# Reading a Nanobody Interface, One Replacement at a Time

Phe172 of the target is a good place to start: a bulky aromatic residue at the end of a helix, beside the loop residues Ala174, Pro175 and Asn176. What should a binder set against it, and against the surfaces around it?

The target is an HTH tetR-type domain-containing protein from Actinomycetes. Proteins of this family typically use their helix-turn-helix domain to bind DNA. The binder is a nanobody, numbered sequentially along the chain shown. The structures and the changes in binding are all a structure prediction model's estimates; none has been measured.

Target: MARRRGWNGAPPASDEEASRRIVDTAVRLIAETGSDVSLAQVAASLGVIRQTVYRYYPTADALMRAAAIASVDGFLDRLTEAVRGMRDPAEAMAEAVMFTLRDVVRTPHLGILIAQPYAHTHPENLTSEEAQVFGVRMLERFDVDWAEYGFADESARHDLVEFLLRVLLSFFVAPNVPSRSDDELKSFIKRWVGGAILAQKR

Starting binder: DVQLVESGGGLVQPGGSLRLSCAASESPVGINFRAWYRQGPGEQRELVAVISNTGLTNYADSVKGRFTISRDNAKNMVYLLMSNLRPEDTAVYYCNRGFPFPWGQGTQVTVSS

Predicted starting complex, target first:
């Protein structure tokens, strides 16, 4: 197909916009194809030569890492919308867990990229500093006043994050037996996970 | 290494039905969802349907209401029941566990009168 002008005729206004479009294109191609991406594929999709992409991301590995970071940011933004206005920690957490389980099936290959630091190839990563930072960022997106419910201290939030990550991993790894409808699964999470959270209030 | 083998493809008339099967050589360990992708002639591979270990599903808009993904954990099988097939559903269908796992040979579905 003819390329009349770079960027399919809509050049970016800044280096920041160019970089963002390159990463967004990589994320979209991973989601659509189920494969990692090359600099050439991203360049072709943007209507630029490979050298233009290379200027911003000199290797496929650098681009894939940027795509993983952008995927985390996108996930946290969508999570924020899903739990907006929920001030009860049990209800908010049940919604958050259900959202997370559903969001991973929407983009399964990106979900593996996000989960890769935890247990898929390096189980020690579940308790890593990176996992803790991610979990704290998740808690900060809630409209819940965590201090009111016993989580004012950093160590209390750290423990909650570890607990939640272990629970999430369990749902990624093991099937429900017997199977549950969406409403049944959400009720199960609210009862057991939500109940544990509320029990910490003193 | 778990190998996934697709089967059940064939030639079918528009409006017809077909069930694809994805057999795993052994029970996969770790994160264990399955996805169906398809690639038409000269087209990019596209996601069709996903099923997770918890039974949550997602479908491409183009197949919602017509395709159903399911799994039988005892047999290490995942199925794609395709109903009301259209010519644009013609493609090689692939079953995959998600990146970075290798792609199988796929199974051809042809919808033609």
């Amino acid at each position: 197909m003819a390329r009349r002008r770079g960027w399919n005729g809509a050049p970016p206004a800044s280096d920041e916009e160019a970089s963002r479009r390159i990463v967004d294109t990589a994320v979209r191609l991973i989601a659509e194809t189920g494969s990692d991406v090359s600099l050439a594929q991203v360049a072709a999709s943007l209507g630029v030569i490979r050298q233009t992409v290379y200027r911003y991301y000199p290797t496929a590995d650098a681009l894939m890492r940027a795509a993983a970071i952008a995927s985390v940011d996108g996930f946290l933004d969508r999570l924020t919308e899903a739990v907006r206005g929920m001030r009860d920690p049990a209800e908010a957490m049940a919604e958050a867990v259900m959202f997370t389980l559903r969001d991973v099936v929407r983009t399964p290959h990106l979900g593996i990229l996000i989960a890769q630091p935890y247990a898929h190839t390096h189980p020690e990563n579940l308790t890593s500093e990176e996992a803790q930072v991610f979990g704290v960022r998740m808690l900060e997106r809630f409209d819940v006043d965590w201090a009111e419910y016993g989580f004012a201290d950093e160590s209390a939030r750290h423990d909650l994050v570890e607990f939640l990550l272990r629970v999430l991993l369990s749902f990624f790894v093991a099937p429900n037996v017997p199977s549950r409808s969406d409403d049944e699964l959400k009720s199960f999470i609210k009862r057991w996970v939500g109940g544990a959270i509320l029990a910490q209030k003193r | 290494d778990v190998q996934l083998v697709e089967s059940g493809g064939g030639l079918v008339q528009p409006g017809g039905s077909l069930r694809l099967s994805c057999a795993a050589s052994e029970s996969p360990v770790g994160i264990n969802f399955r996805a169906w992708y398809r690639q038409g002639p000269g087209e990019q591979r596209e996601l069709v349907a996903v099923i997770s270990n918890t039974g949550l599903t997602n479908y491409a808009d183009s197949v919602k209401g017509r395709f159903t993904i399911s799994r039988d954990n005892a047999k290490n099988m995942v199925y794609l029941l395709m109903s009301n097939l259209r010519p644009e559903d013609t493609a090689v269908y692939y079953c995959n566990r998600g990146f970075p796992f290798p792609w199988g040979q796929g199974t051809q579905v042809t919808v033609s009168s």

In the starting model, the binder's CDR1 residue Ile31 packs on Phe172, while the CDR2 residue Asn53 hydrogen-bonds through its side chain to the backbone of Phe172 and Val173. Phe33 (CDR1) lies against Pro108 and Ile112. Framework residues Tyr37, Gln44 and Arg45 meet the target around Thr33, Gly34 and Ser35. Each step below tests replacements on the incumbent, the best design so far.

## CDR2 across the helices

How do T54L and L56Y, both in CDR2, affect this binder compared with the incumbent?

Prediction: the pair probably outperforms it by a large margin, and becomes the new incumbent. Thr54 packed on Phe171 and made a backbone hydrogen bond to Asn176; Leu54 packs on Leu101 and Pro175 instead. Leu56 touched Leu101 and Arg102, and Tyr56 keeps both while adding Val105 and a hydrogen bond to Asp182. A larger greasy side chain at 54 and a longer, partly polar one at 56 plausibly suit this mixed surface, but the step cannot divide the credit.

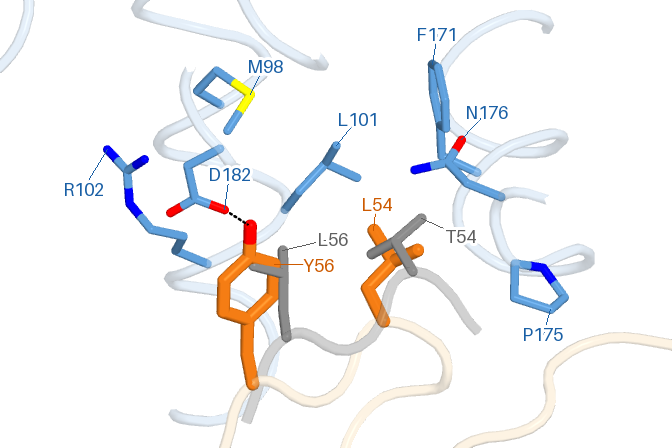
Close-up of T54L and L56Y near Leu101, Arg102, Phe171, Pro175 and Asp182, with the old side chains gray, the new ones orange and the target's residues blue. Only one of the repeated predictions is pictured each time, with dashes for its possible hydrogen bonds; a bond that most other predictions lack is treated as absent in the text.

## The tips of CDR1 and CDR3

Can P28I in CDR1 together with G98P in CDR3 be regarded as beneficial for engagement of the target?

Prediction: no, the pair is inconsequential, and the incumbent stays. Residue 28 has no steady target contact before or after. Gly98 only grazed Ile112, whereas Pro98 packs on Pro108. That added nonpolar contact apparently brings little here.

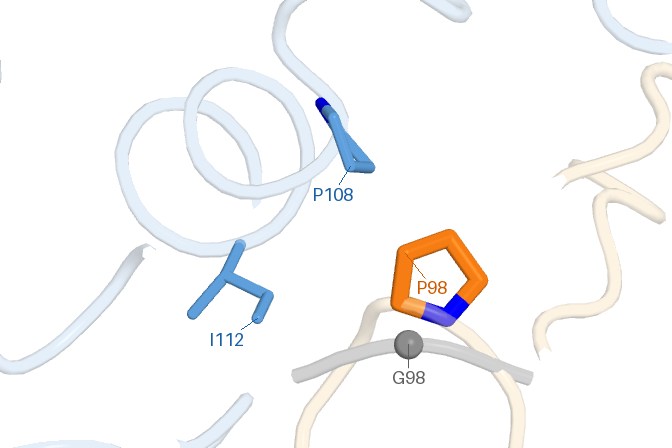
Close-up of G98P with the target's Pro108 and Ile112.

Is complex formation favoured or disfavoured by G30K in CDR1, again alongside G98P?

Prediction: disfavoured, plainly though not drastically, so the incumbent stays. Lys30 gains nothing over Gly30, each making only marginal contact with Val173, while Pro98 now packs on Ile112. Elsewhere, Gln44 and Arg45 lose their contacts with Thr33, and Leu54 loses Pro175. A charged side chain with no partner is a plausible cost, though the replacements were made together.

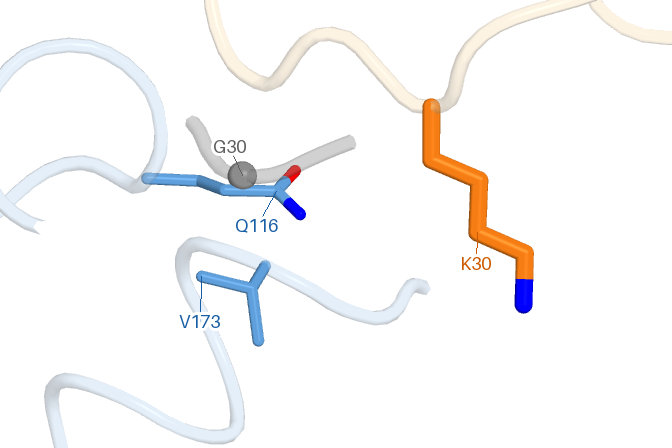
Close-up of G30K near Gln116 and Val173, with the old binder laid onto the new pose.

If we swap in F99A and F101W, both in CDR3, does the binder hold onto the target any differently?

Prediction: not really; it should hold about as well, and the incumbent stays. Phe99 packed on Asp36 and Ile112. Ala99 gives up that packing but forms a backbone-to-backbone hydrogen bond with Gly34, which may compensate. Residue 101 has no steady contact in either form.

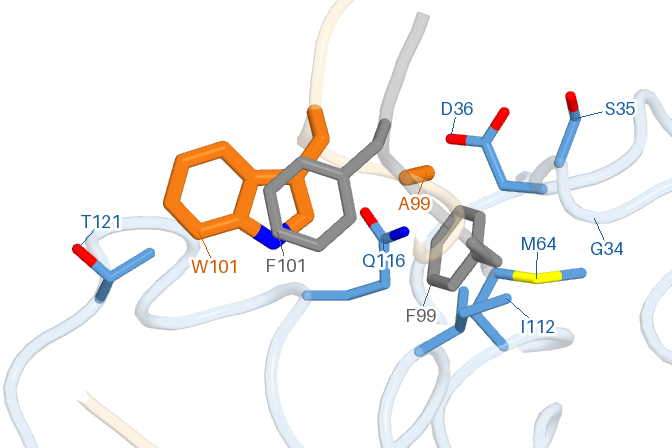
Close-up of F99A and F101W near Gly34, Asp36 and Ile112.

## CDR2 beside Phe172

Does combining N53R with L54F, neighbours in CDR2, enhance binding to the target?

Prediction: no, it reduces binding severely, and the incumbent stays. Asn53 had been hydrogen-bonding to the backbone of Phe171 and Phe172, and Leu54 packing on Leu101 and Pro175. With the pair in place, the model cannot settle on a trustworthy arrangement, so no new contacts can be read. Arg53 brings bulk and charge to a largely nonpolar area, a possible reason, but Phe54 may share the blame.

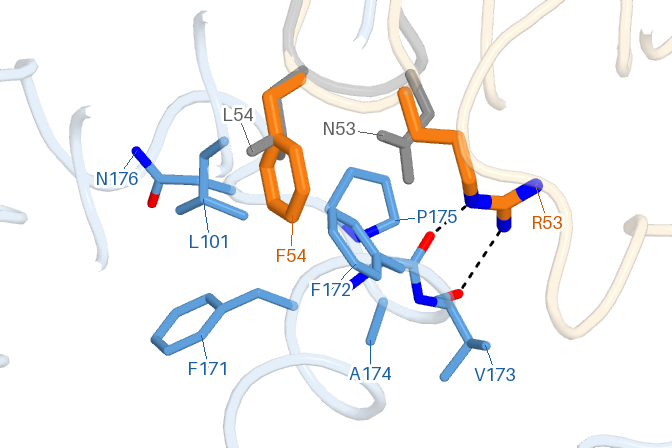
Close-up of N53R and L54F near Leu101, Phe171, Phe172 and Pro175.

How do V29S in CDR1 and N53I in CDR2 compare with the incumbent?

Prediction: they probably outperform it, by a clear but not large margin, and the design carrying both is the new incumbent. Residue 29 makes no steady contact before or after. Asn53 gives up its hydrogen bonds to the backbone of Phe171 and Phe172, and Ile53 packs on Phe172, Val173, Ala174 and Pro175. Nonpolar against nonpolar is a sensible explanation, and the contacts point to residue 53, though V29S was not tested separately.

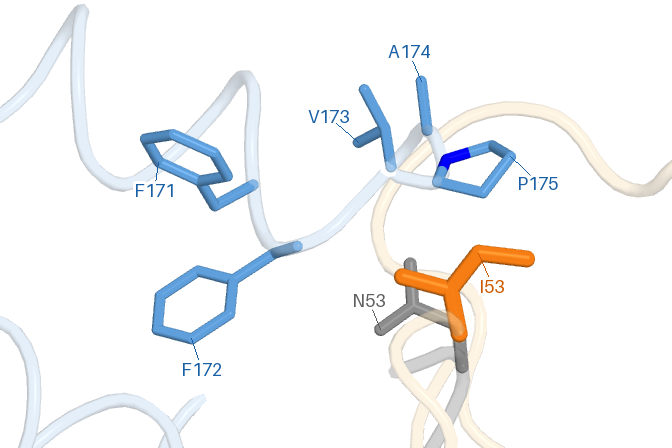
Close-up of N53I near Phe171, Phe172, Val173, Ala174 and Pro175.

## Where CDR2 and CDR3 flank the helix

Can N58F in CDR2 with F99L in CDR3 be regarded as beneficial?

Prediction: no, the pair is inconsequential, and the incumbent stays. Phe58 packs on Val105 and Arg106, just as Asn58 did. Leu99 loses Phe99's packing on Ser35, Asp36 and Ile112 and its backbone hydrogen bond with Gly34, while Tyr56 loses Val105. The contacts alone don't explain why so much loss costs so little.

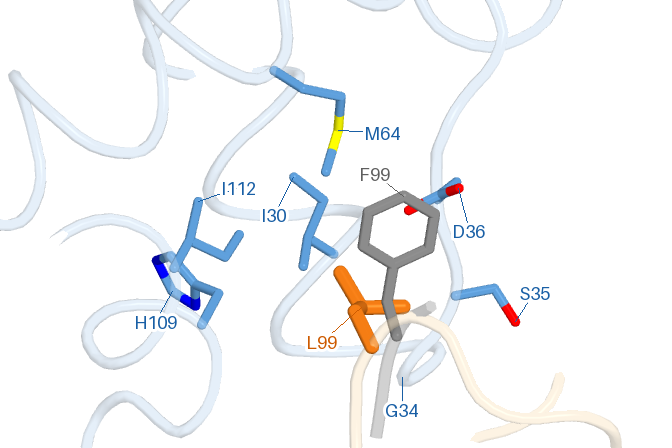
Close-up of F99L near Gly34, Ser35, Asp36 and Ile112.

Is complex formation favoured or disfavoured by Y56L and N58S, both in CDR2?

Prediction: neither; formation is essentially unaffected, and the incumbent stays. Leu56 retains Leu101, Arg102 and Val105 but loses Asp182 and its hydrogen bond. Ser58 keeps Val105 and drops Arg106. Meanwhile Phe33 gains Ile112, and Tyr37 gains packing and a hydrogen bond with His109. These gains may offset the losses, with leucine still large enough to cover the helix.

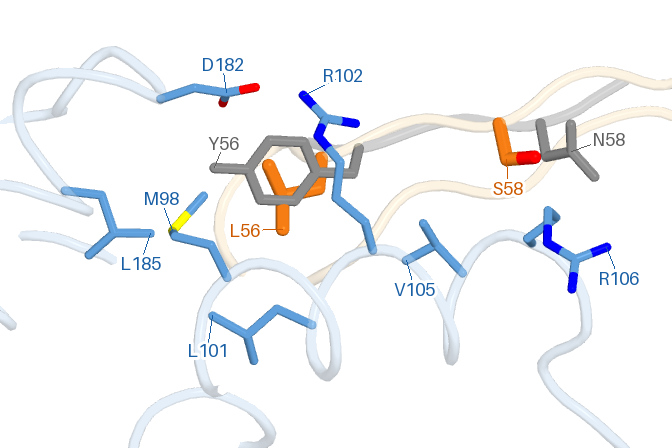
Close-up of Y56L and N58S near Leu101, Arg102, Val105, Arg106 and Asp182.

If we swap in L54N and Y56P, does the binder hold on any differently?

Prediction: yes, it loses hold badly, and the incumbent stays. Leu54 packed on Leu101, Phe171 and Pro175; Asn54 has no steady contact. Pro56 merely grazes Arg102 and Val105, without Tyr56's hydrogen bond to Asp182, and Ile53 loses Phe172. Two side chains that filled nonpolar space are gone at once, which is probably reason enough.

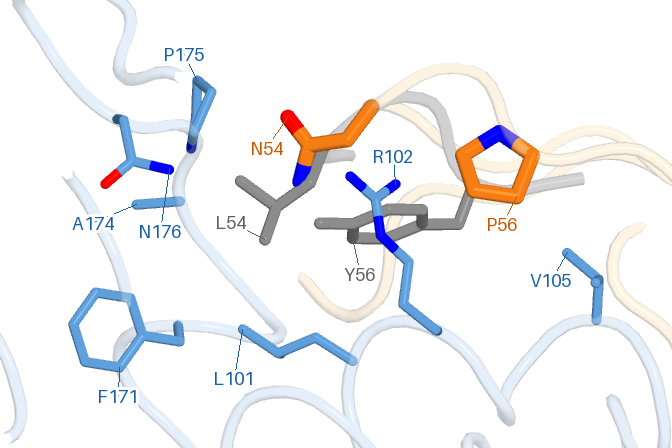
Close-up of L54N and Y56P near Leu101, Arg102, Val105, Phe171 and Pro175.

Does I53W in CDR2, paired with F99M in CDR3, enhance binding?

Prediction: no, it reduces binding strongly, and the incumbent stays. Trp53 keeps Ala174 and Pro175 but loses Phe172 and Val173. Met99 keeps the packing on Ser35, Asp36 and Ile112 without the backbone hydrogen bond to Gly34. Asn32's backbone also loses its hydrogen bond with Phe172, and Leu54 loses Phe171. Tryptophan may simply be too large for the space isoleucine fills.

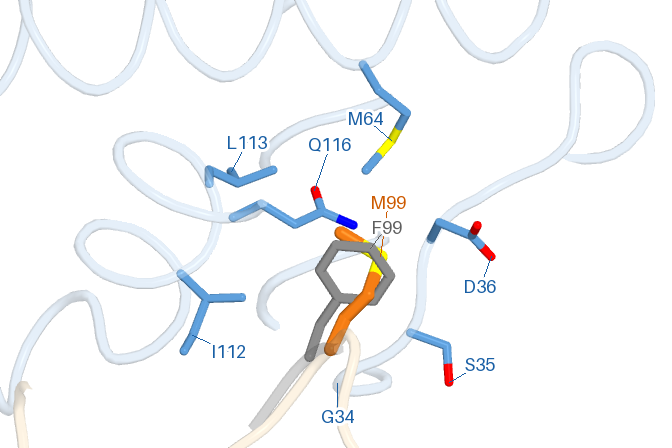
Close-up of F99M near Gly34, Ser35, Asp36 and Ile112.

How do G30I in CDR1 and I53Y in CDR2 compare with the incumbent?

Prediction: they probably underperform it by a wide margin, and the incumbent stays. Ile30 packs on Pro123 and Val173, where Gly30 made only glancing contact with Phe172 and Val173. Tyr53 keeps Val173, Ala174 and Pro175 but loses Phe172. Trp103 gains a hydrogen bond to Ser35, yet Asn32 loses its backbone bond with Phe172 and Leu54 loses Pro175. Added bulk at either position could be responsible.

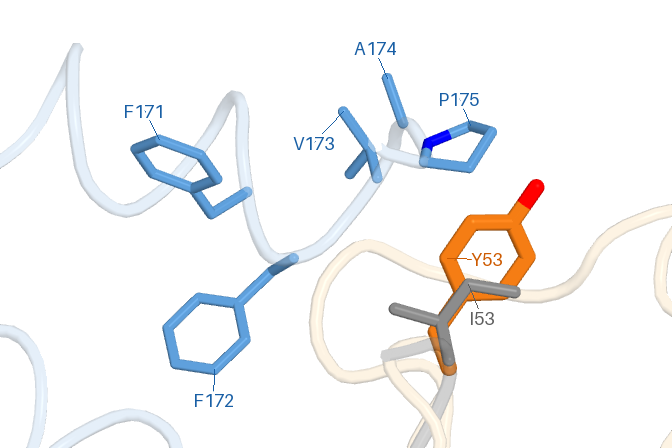
Close-up of I53Y near Phe171, Phe172, Val173, Ala174 and Pro175.

## CDR2 facing Arg102 and Asp182

Can Y56V with N58Q be regarded as beneficial for engagement?

Prediction: no, the pair is strongly detrimental, and the incumbent stays. Tyr56 packed on Leu101, Arg102, Val105 and Asp182, and Asn58 on Val105 and Arg106. The model offers no dependable placement for the variant. Valine is smaller than either tyrosine or leucine, so it may leave the helix poorly covered.

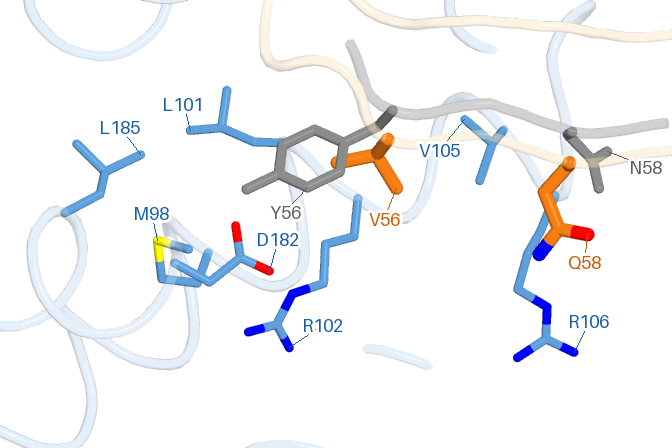
Close-up of Y56V and N58Q near Leu101, Arg102, Val105, Arg106 and Asp182.

Is complex formation favoured or disfavoured by Y56S in CDR2 and P100A in CDR3?

Prediction: strongly disfavoured, and the incumbent stays. Tyr56 had the contacts just described, and Pro100 packed on Tyr118. Their replacements cannot be placed reliably. Serine is too small to replace tyrosine's broad packing, a likely factor, though P100A may contribute.

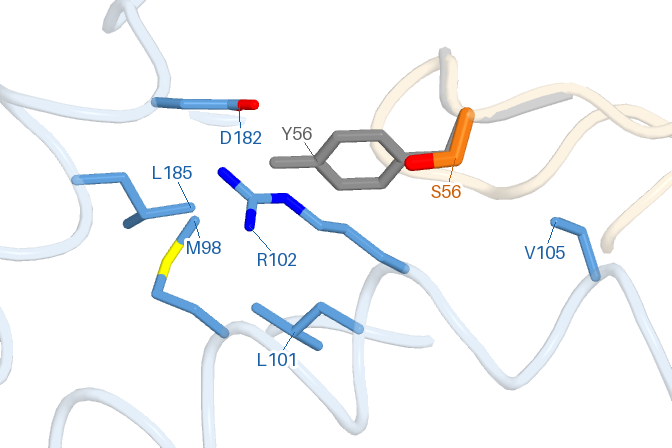
Close-up of Y56S near Leu101, Arg102, Val105 and Asp182, with the variant laid onto the earlier design's pose.

If we swap in S52H and Y56S, both in CDR2, does the binder hold on any differently?

Prediction: yes, it loses hold badly, and the incumbent stays. Ser52 had only brushed Val105, while Tyr56 made extensive contacts. Again the model finds no reliable pose. The small, polar Ser56 is a reasonable suspect, but His52 also adds bulk.

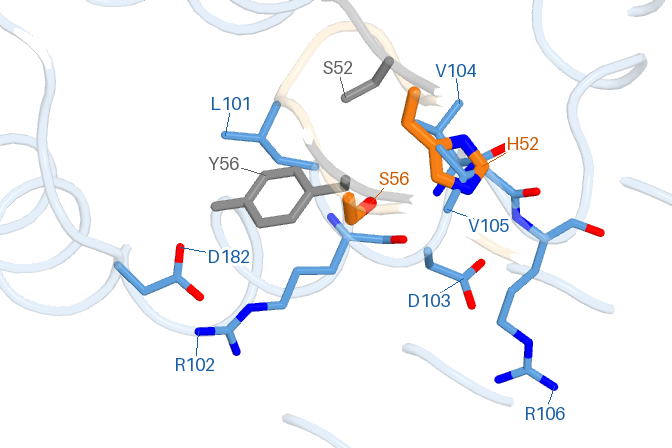
Close-up of S52H and Y56S near Arg102, Val105 and Asp182, with the variant laid onto the earlier design's pose.

## CDR3 and CDR1 around Pro108

Does the combination of G98Y and F99Y, both in CDR3, enhance binding?

Prediction: no, binding is essentially unaltered, and the incumbent stays. Tyr98 packs on Val105 and Pro108 and hydrogen-bonds to the backbone of Val105, where Gly98 had only marginal contacts. Tyr99, however, barely meets Ile112, losing the rest of Phe99's contacts, and Tyr56 loses Val105. Gains and losses may roughly cancel.

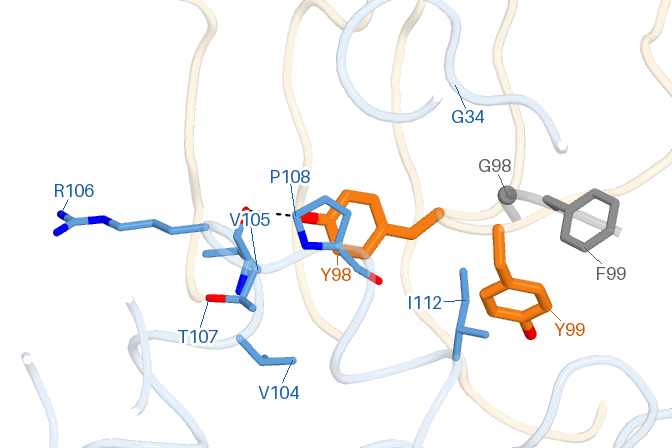
Close-up of G98Y and F99Y near Gly34, Val105, Pro108 and Ile112.

How do G30H and F33T, both in CDR1, compare with the incumbent?

Prediction: they probably underperform it by a wide margin, and the incumbent stays. His30 makes only light contact with Pro123, Phe172 and Val173. Phe33 packed on Val104 and Pro108, but Thr33 just grazes Val104. Ile53 also loses Val173, and Asn58 loses Arg106. Losing a large nonpolar side chain at 33 is a plausible cause, with His30 a possible contributor.

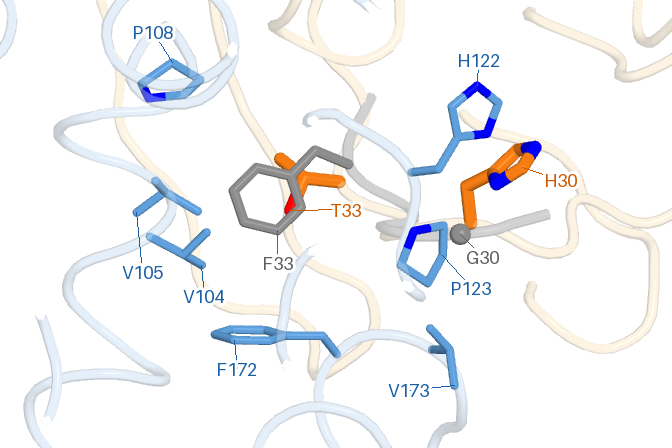
Close-up of G30H and F33T near Val104, Pro108, Pro123, Phe172 and Val173.

Can F33L in CDR1 with G98P in CDR3 be regarded as beneficial?

Prediction: yes, the pair is beneficial, by a clear but not large margin, and it becomes the new incumbent. Leu33 keeps Phe33's packing on Val104 and Pro108, while Pro98 adds packing on Pro108 that Gly98 lacked. Two compact nonpolar side chains seem to suit this patch together; neither can be credited alone.

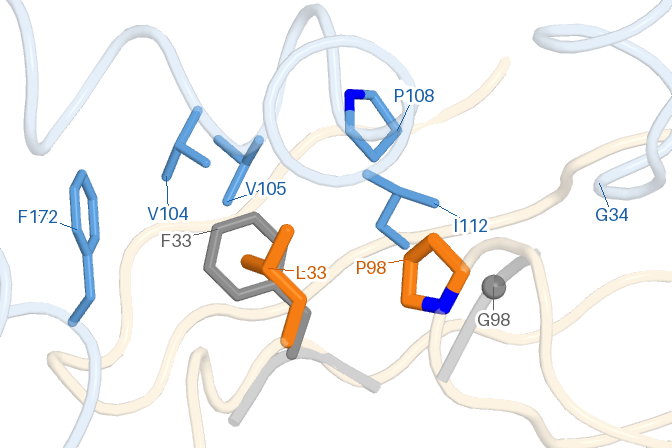
Close-up of F33L and G98P near Val104, Pro108 and Ile112.

This is the best design overall, predicted to bind far better than the start. It carries V29S, F33L, N53I, T54L, L56Y and G98P.

Final binder: DVQLVESGGGLVQPGGSLRLSCAASESPSGINLRAWYRQGPGEQRELVAVISILGYTNYADSVKGRFTISRDNAKNMVYLLMSNLRPEDTAVYYCNRPFPFPWGQGTQVTVSS

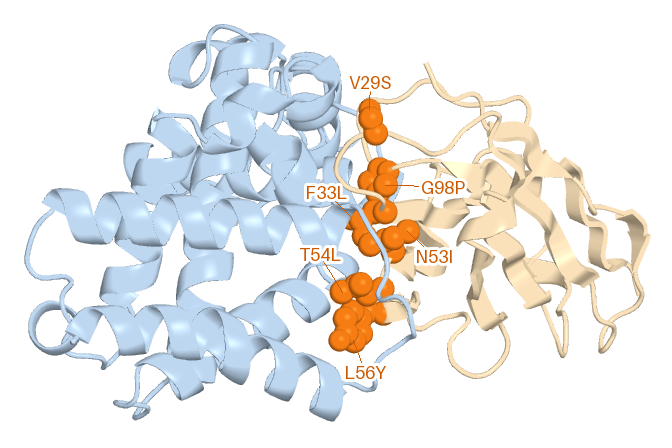
The whole final complex, with the target pale blue, the binder pale orange and the side chains that differ from the start shown as orange spheres.

## What this target wants from a binder

The predictions favor a CDR2 that is nonpolar where it meets the Phe171 to Pro175 stretch. At 53, isoleucine is preferred; arginine, tryptophan and tyrosine all appear in much weaker designs, though always with a second replacement. At 54, leucine serves best, while phenylalanine and asparagine appear only in failing pairs. At 56, the side chain should be large enough to cover Leu101, Arg102 and Val105. Tyrosine does this and reaches Asp182, but leucine holds level, so that hydrogen bond seems dispensable. Proline, valine and serine there are best avoided.

Around Pro108, the predictions favor leucine or phenylalanine at 33 over threonine. Proline at 98 helps only in some company. Positions 58 and 99 tolerate varied side chains, so they are poor places to seek large gains. Glycine at 30 is the safe choice, since lysine, isoleucine and histidine each accompany a loss, though never alone. Ile31 and the framework contacts around Thr33 to Ser35 recur in the final model, but no step replaces them, so their importance remains untested.